A tyrosine stands out on the β-sheet of the target, its ring flanked by valines and lying close to the N-terminal helix. The target is PhnG, a protein of the bacterial phosphonate C-P lyase system, and the binder is a 74-residue minibinder. All structures here are computed, so every effect on binding is a prediction rather than a measurement.

Target sequence: MNQERQTWLGLLARANRDYLENIWATYNPGVPIQKLAGPETGLVQLNTQACKASVSFQFGEASCTRCVIAIGKIQGYAVHLGSDLRKAELAAYLDAFLQTAPSHQRELVLHPIRQQLELKKAERDQLTAATSVRFYTTQKT

Starting binder, the first lead: HPAERPSEEFRRLIEELLRKDPTIRLVAVMRWDIWFIAILIDKDGDVYIVVEDANTGEVLAFAADTNVDPALFN

Predicted structure:
């Protein structure tokens, strides 16, 4: 039940790579970082289940990138769709950092990401509204 | 020694996402080394990832934004 951590894992995965680079440059403790897995990209087969238990149908492939690091005893994780190896490293570093950071530092790191995502969502909603004739299907605010 | 199958918590979190928003589709479940990974995508192209570490049993679920074309998932 690491709800706060699950939230920032999602924020870091969606953050701009250059932002993560800058924020890591600010907070990097300068201590050794152990690479436990990756950064590495793999291909993921994308399937639609024909029913819950019995049949999958492949309908595409996507790249997926992961990284696992350790700073001391703390492990940082990152996973995202795409092939940006450096972004996965930075997200994993920041996941490890945020686990021991005080809440004001967590907010300093995460708030700009939330703002960026809200602007991106608002832009996407404007485009969706412009193309959609019916608003009562899956719209929630 | 790592688990051979995903945990009930892994499955429960996937089912919770699917119940929460009926437009969400489960598009991949895979093992990647010591991880179990599920990828779910909604009608708007928003991505959700559930990861389980097969060694420790830790399960994490989170939203992940991508530039994935939603037409691939319709």
């Amino acid at each position: 039940m690491n709800q706060e951590r699950q939230t920032w894992l999602g924020l870091l995965a969606r953050a701009n790579r250059d932002y993560l680079e800058n924020i890591w440059a600010t907070y990097n403790p300068g201590v050794p970082i152990q690479k436990l897995a990756g950064p590495e990209t793999g291909l993921v087969q994308l399937n639609t289940q024909a029913c819950k238990a019995s049949v999958s149908f492949q309908f595409g492939e996507a790249s997926c990138t992961r990284c696992v690091i350790a700073i001391g005893k703390i492990q940082g994780y990152a996973v995202h769709l795409g092939s940006d190896l450096r972004k996965a490293e930075l997200a994993a570093y920041l996941d490890a950092f945020l686990q021991t950071a005080p809440s004001h530092q967590r907010e300093l790191v995460l708030h700009p990401i939330r703002q960026q995502l809200e602007l991106k969502k608002a832009e996407r909603d404007q485009l969706t509204a412009a193309t959609s004739v019916r608003f009562y299907t899956t719209q929630k605010t | 020694h790592p688990a051979e199958r995903p945990s009930e918590e892994f499955r429960r979190l996937i089912e919770e996402l699917l119940r929460k928003d009926p437009t969400i589709r489960l598009v991949a479940v895979m093992r990647w080394d010591i991880w179990f990974i599920a990828i779910l995508i909604d009608k708007d192209g928003d991505v959700y990832i559930v990861v389980e570490d097969a060694n420790t049993g830790e399960v994490l679920a989170f939203a992940a934004d991508t530039n994935v074309d939603p037409a691939l998932f319709n």

## Mutant 1: A28L and I49G

A28L enlarges a side chain on binder strand 1, and I49G removes one from strand 3. The starting design has no reliable docked position, so neither old residue has assignable contacts. The double mutant should bind less avidly than the current lead. It cannot be placed either, which leaves the drop unexplained.

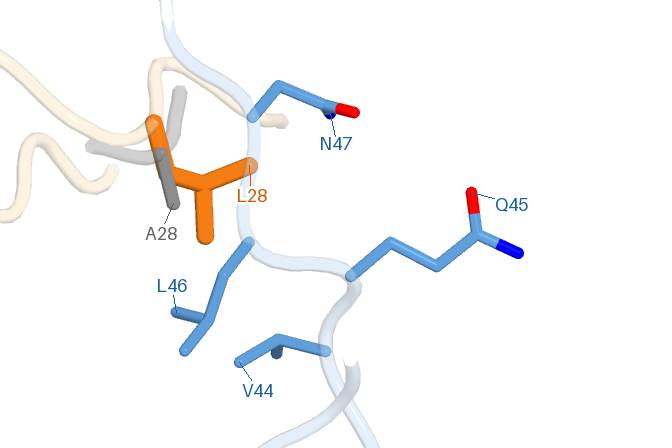
A28L near target V44, Q45, L46 and N47, with the old side chain gray, the new one orange and target residues blue. The close-ups each come from a single predicted structure, whose polar contacts are dashed; only those that persist from model to model count as bonds in the text.

## Mutant 2: E58F and A64V

Both mutations make binder strand 4 more hydrophobic, at positions with no defined partners yet. The pair is predicted to be about binding-neutral. The placement stays uncertain, and neither mutation is kept.

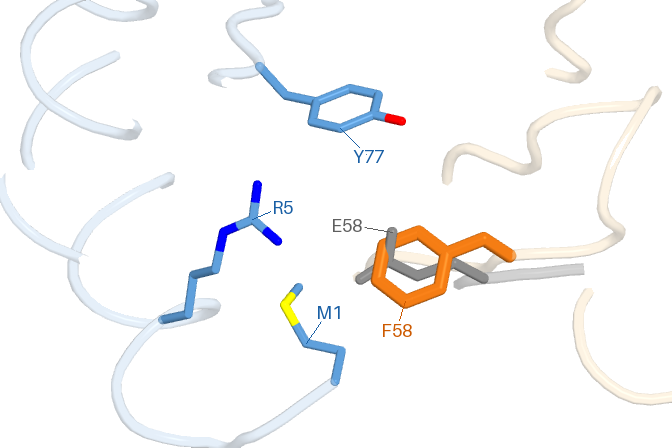
E58F beside target M1, R5 and Y77.

## Mutant 3: W35L

The binder is changed by W35L on strand 2, where the tryptophan's contacts are unresolved. What follows for predicted binding is a large enhancement, and this mutant becomes the current lead. The complex now models confidently, with binder L35 against target R66 and V68. Leucine probably fits a space on the sheet that is too tight for an indole.

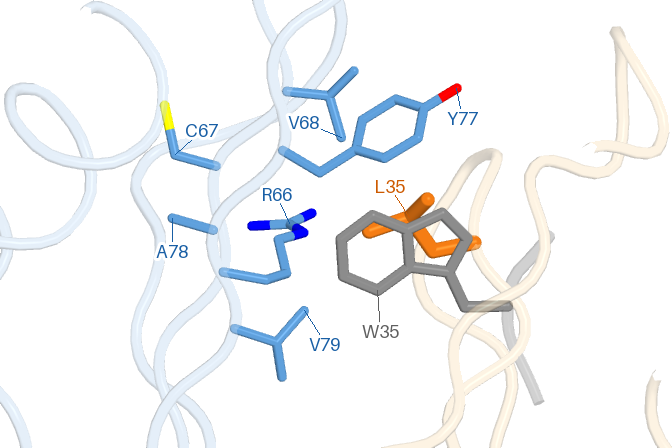
W35L with target R66, V68, Y77 and V79.

## Mutant 4: L35Y

L35Y puts an aromatic ring where leucine meets target R66 and V68. Against the current lead, the computed advantage goes to the lead by a wide margin. The binder again lacks a dependable placement. Tyrosine and tryptophan both behave this way, suggesting that large rings crowd the spot.

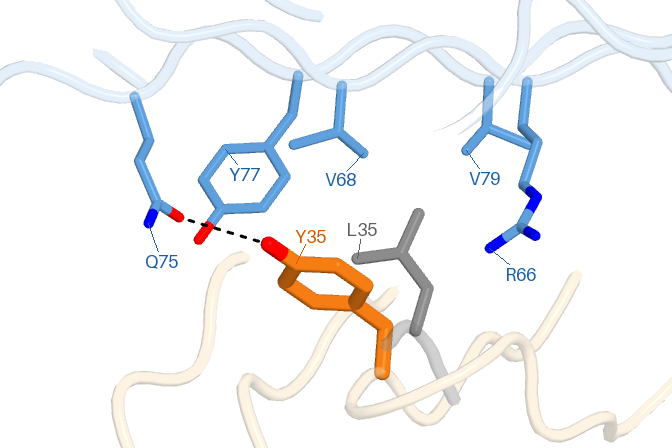
L35Y with target R66, V68, Q75 and Y77.

## Mutant 5: F62S

F62S removes a strand 4 ring that rests on Q6, L9 and G10 of the target helix. Modelled binding trails far behind that of the current lead. Serine reaches only L9, and hydrogen bonds from binder E58 to target Y77 and from the binder A61 backbone to target Q6 disappear. New packing on target V79 and H80 does not compensate. The ring likely covers the flat patch that glycine leaves on the helix.

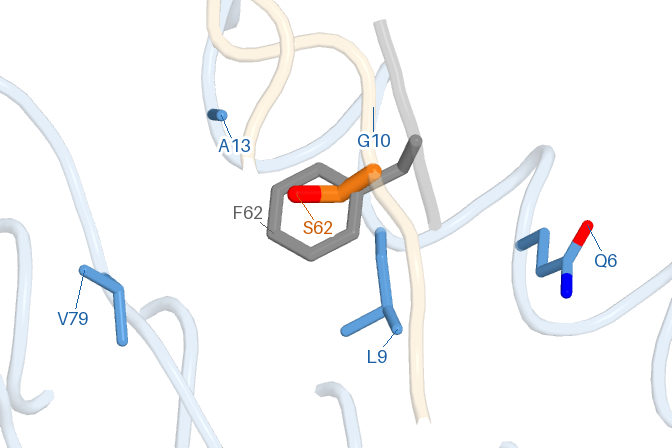
F62S facing target Q6, L9 and G10.

## Mutant 6: F62N

F62N swaps the same ring, on target Q6, L9 and G10, for an amide. This mutant should bind less avidly than the current lead. Asparagine also keeps only L9, and the same hydrogen bonds go. A small polar group seems a poor substitute for a broad nonpolar face.

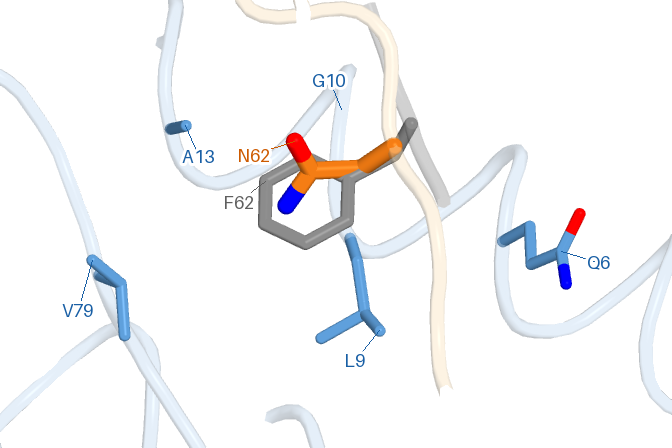
F62N facing target Q6, L9 and G10.

## Mutant 7: R25P and V51I

R25P alters a binder loop residue with no lasting target contact, while V51I extends a strand 3 valine that grazes target V79. Together they are a large predicted gain for binding, and both enter the current lead. The P25 backbone hydrogen-bonds to that of target Q49, and I51 lies against target Y77 and V79. Binder L26 also gains target F59, although the salt bridge from binder D33 to target R66 is lost. Proline may steady the loop while isoleucine fills a gap, but their shares cannot be separated.

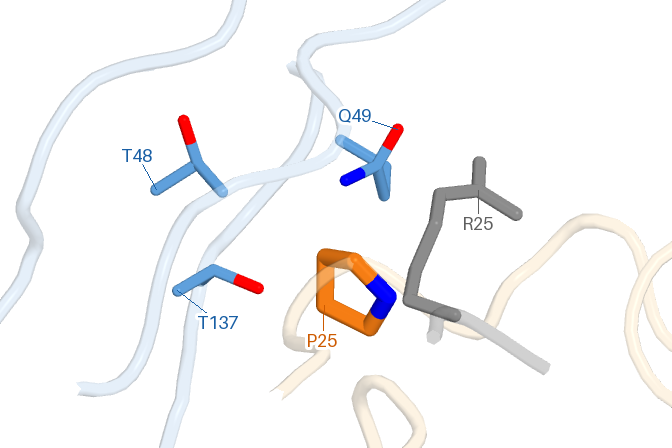
R25P near target T48 and Q49.

## Mutant 8: L60F

The binder is changed by L60F on strand 4, where leucine sits among target R5, Q6, L9 and Y77. The modelled result is essentially no net effect, so leucine stays. Phenylalanine keeps those partners and adds target N2. There appears to be room for a ring, but little reward for one.

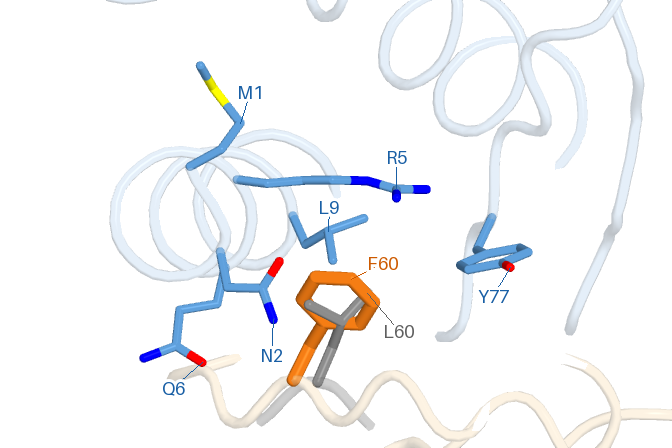
L60F among target N2, R5, Q6, L9 and Y77.

## Mutant 9: L13A

L13A trims a residue on binder helix 1 that makes no consistent contact with the target. Compared with the current lead, the predicted advantage goes to the mutant, and L13A is carried forward. Alanine has no regular target partner either, so the contacts do not explain the gain.

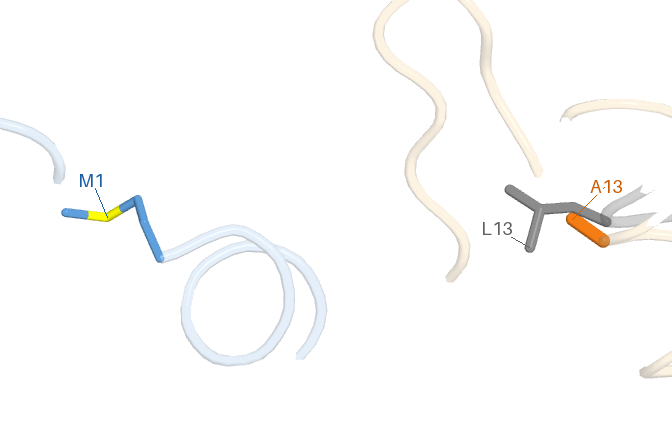
Binder mutation L13A, shown with target M1.

## Mutant 10: L26V and L60I

L26V shortens a strand 1 residue touching target T48 and F59. L60I reshapes one that now touches target N2, R5, Q6, L9 and Y77. Computed binding falls far short of the current lead's. V26 trades target T48 for L46, and I60 loses target N2. Branching closer to the backbone may spoil the fit at either position.

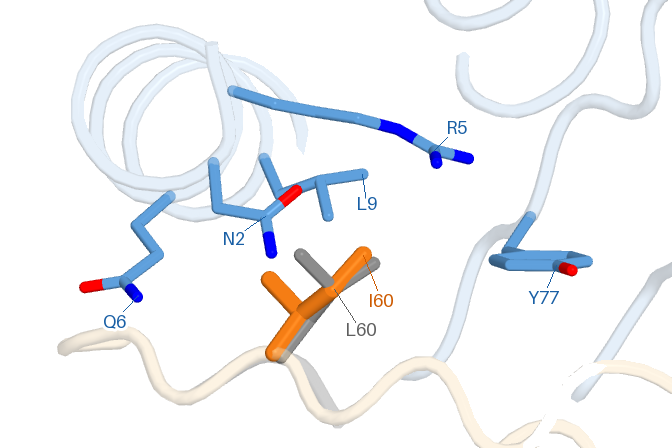
L60I, one mutation of the pair, with target N2, R5, Q6, L9 and Y77.

## Mutant 11: F62N

F62N returns in the updated lead, where the ring covers target L9 and G10. The mutant should bind much less avidly than the current lead. No trustworthy docked arrangement remains, which supports the idea that the ring anchors the binder to the target helix.

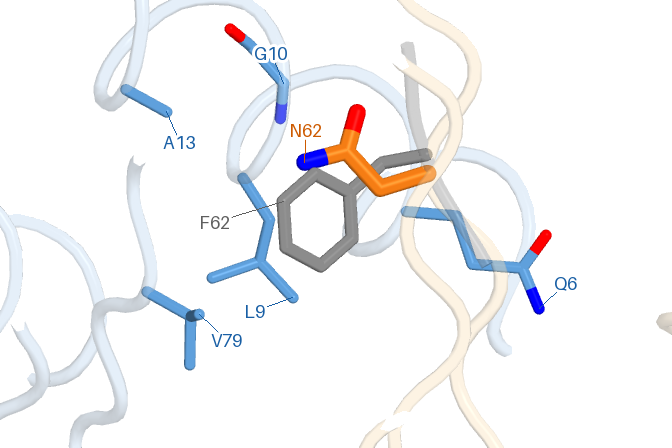
F62N near target L9, G10 and A13.

## Mutant 12: L60I

L60I alone replaces the leucine lodged among target N2, R5, Q6, L9 and Y77. It is a large loss for predicted binding, even without L26V. Isoleucine misses N2, and the backbones of binder A61 and F73 lose their hydrogen bonds to target Q6 and E61, respectively. Because the two side chains are isomers, shape is the likely cause.

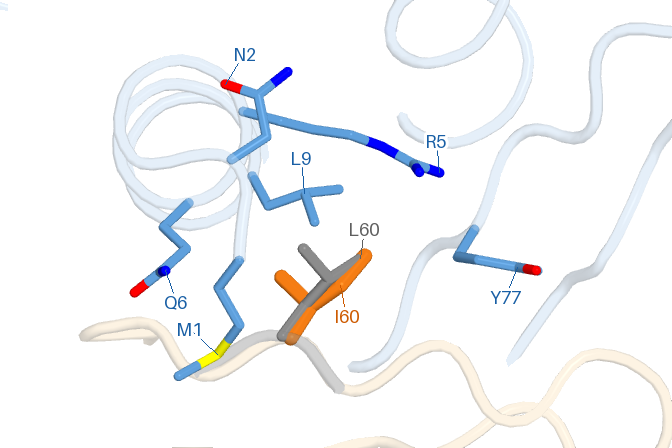
L60I with target M1, N2, R5, Q6, L9 and Y77.

## Mutant 13: P25S

The binder is changed by P25S, at the loop residue whose backbone pairs with target Q49. The expected consequence for binding is impairment. Serine instead hydrogen-bonds to the backbone of target A50 and K52 and touches C51, while binder L26 loses target T48 and binder A28 loses target V44. Proline's rigidity may help seat the strand that follows it.

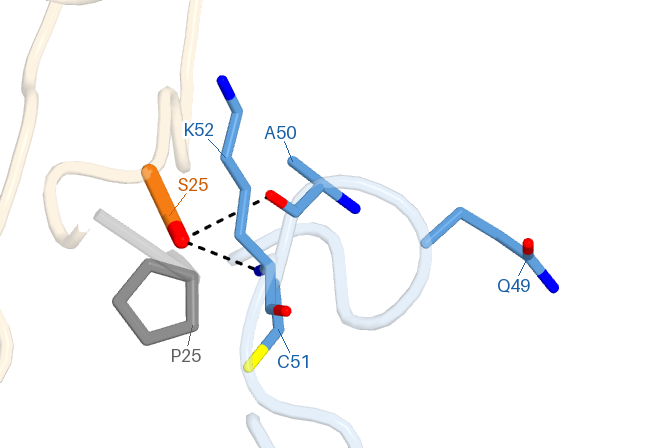
P25S beside target Q49, A50, C51 and K52.

## Mutant 14: A28F and V47L

A28F enlarges the strand 1 residue on target V44, and V47L the strand 3 residue on target L81. In modelled binding, the advantage lies heavily with the current lead. F28 adds target Q45 and L47 keeps L81, but backbone hydrogen bonds from binder V27 to target N47 and binder F73 to target E61 vanish. Added bulk may pry the chains apart, though neither mutation can be singled out.

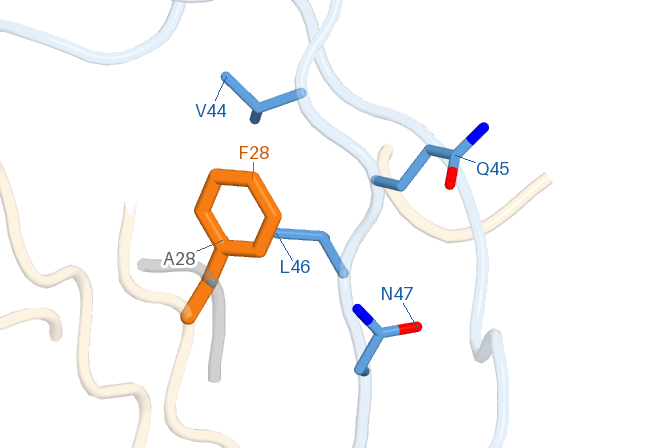
A28F against target V44, Q45, L46 and N47.

## Mutant 15: A64E

A64E places a charge on strand 4, where alanine only brushes target A13 and R14. Predicted binding trails that of the current lead. Glutamate contacts target A13, R14 and H80 and hydrogen-bonds to the L81 backbone, yet binder F73 loses target E61 and A62. That loss, or the cost of partly burying a carboxylate, may outweigh the additions.

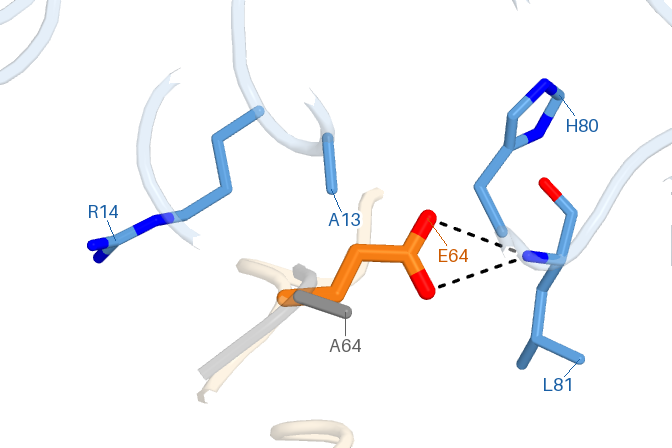
A64E with target A13, R14, H80 and L81.

## Mutant 16: D65E

D65E lengthens a strand 4 acid that just reaches target R14. The mutant should bind less avidly than the current lead. Glutamate only skims target A13 and R14, and the backbone bond between binder F73 and target E61 is lost again. The longer side chain may unsettle the binder's tail.

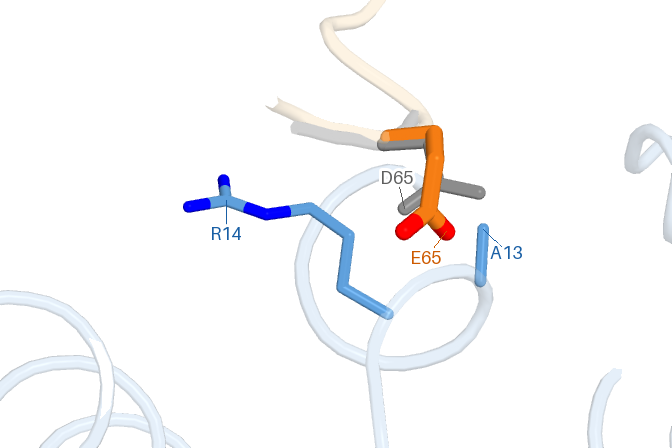
D65E near target A13 and R14.

## Mutant 17: L60P

L60P puts proline into strand 4, replacing the leucine on target N2, R5, Q6, L9 and Y77. It is a computed loss for binding. Proline reaches neither N2 nor R5, and binder D53 loses its hydrogen bond to target Y77. Short reach and poor strand geometry probably both contribute, though the contacts do not explain why isoleucine fares worse.

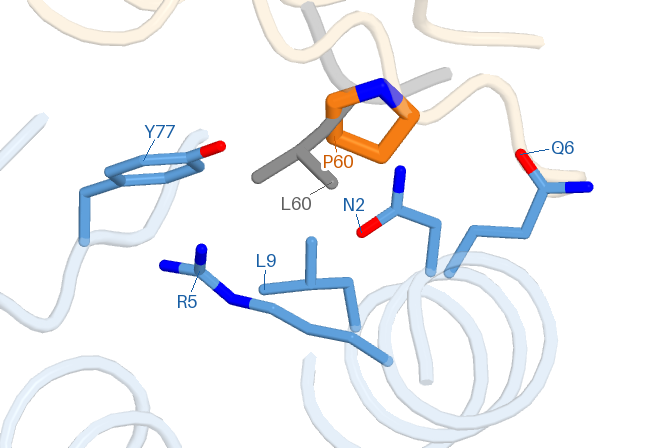
L60P among target N2, R5, Q6, L9 and Y77.

## Best design and site preferences

The best design is mutant 9, which carries L13A, R25P, W35L and V51I and is predicted to bind far better than the start.

Final sequence: HPAERPSEEFRRAIEELLRKDPTIPLVAVMRWDILFIAILIDKDGDVYIVIEDANTGEVLAFAADTNVDPALFN

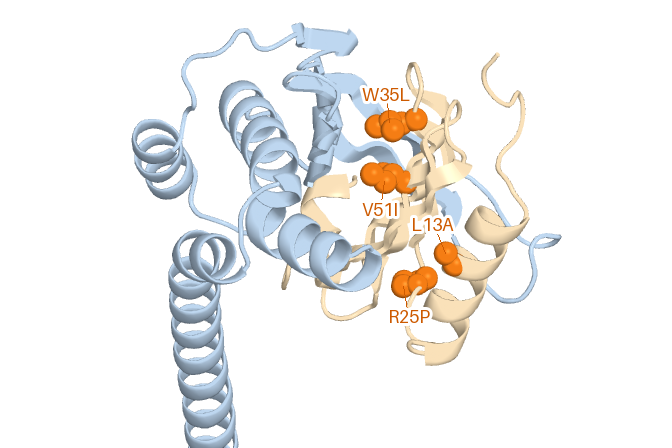
The final complex, with the target pale blue, the binder pale orange and side chains that differ from the start as orange spheres.

The predictions favor a closely fitted aliphatic face against the target sheet. Binder position 35 does best with leucine over target V68 and Y77, supported by I37, I39, I49 and I51 across target C64, R66, Y77, V79 and L81. Against the target helix, they favor phenylalanine at binder position 62 and leucine or phenylalanine at 60. Proline is preferred at 25 and, for unclear reasons, alanine at 13. Backbone hydrogen bonds to target Q6, N47, Q49 and E61 appear worth preserving.

In the binder, the predictions argue against large aromatics at 35, small polar residues at 62, isoleucine or proline at 60, and glutamate at 64 or 65. Bulk at 28 is suspect too, although it appears only in double mutants. Extra side-chain contacts are not favored when they come at the expense of backbone pairing.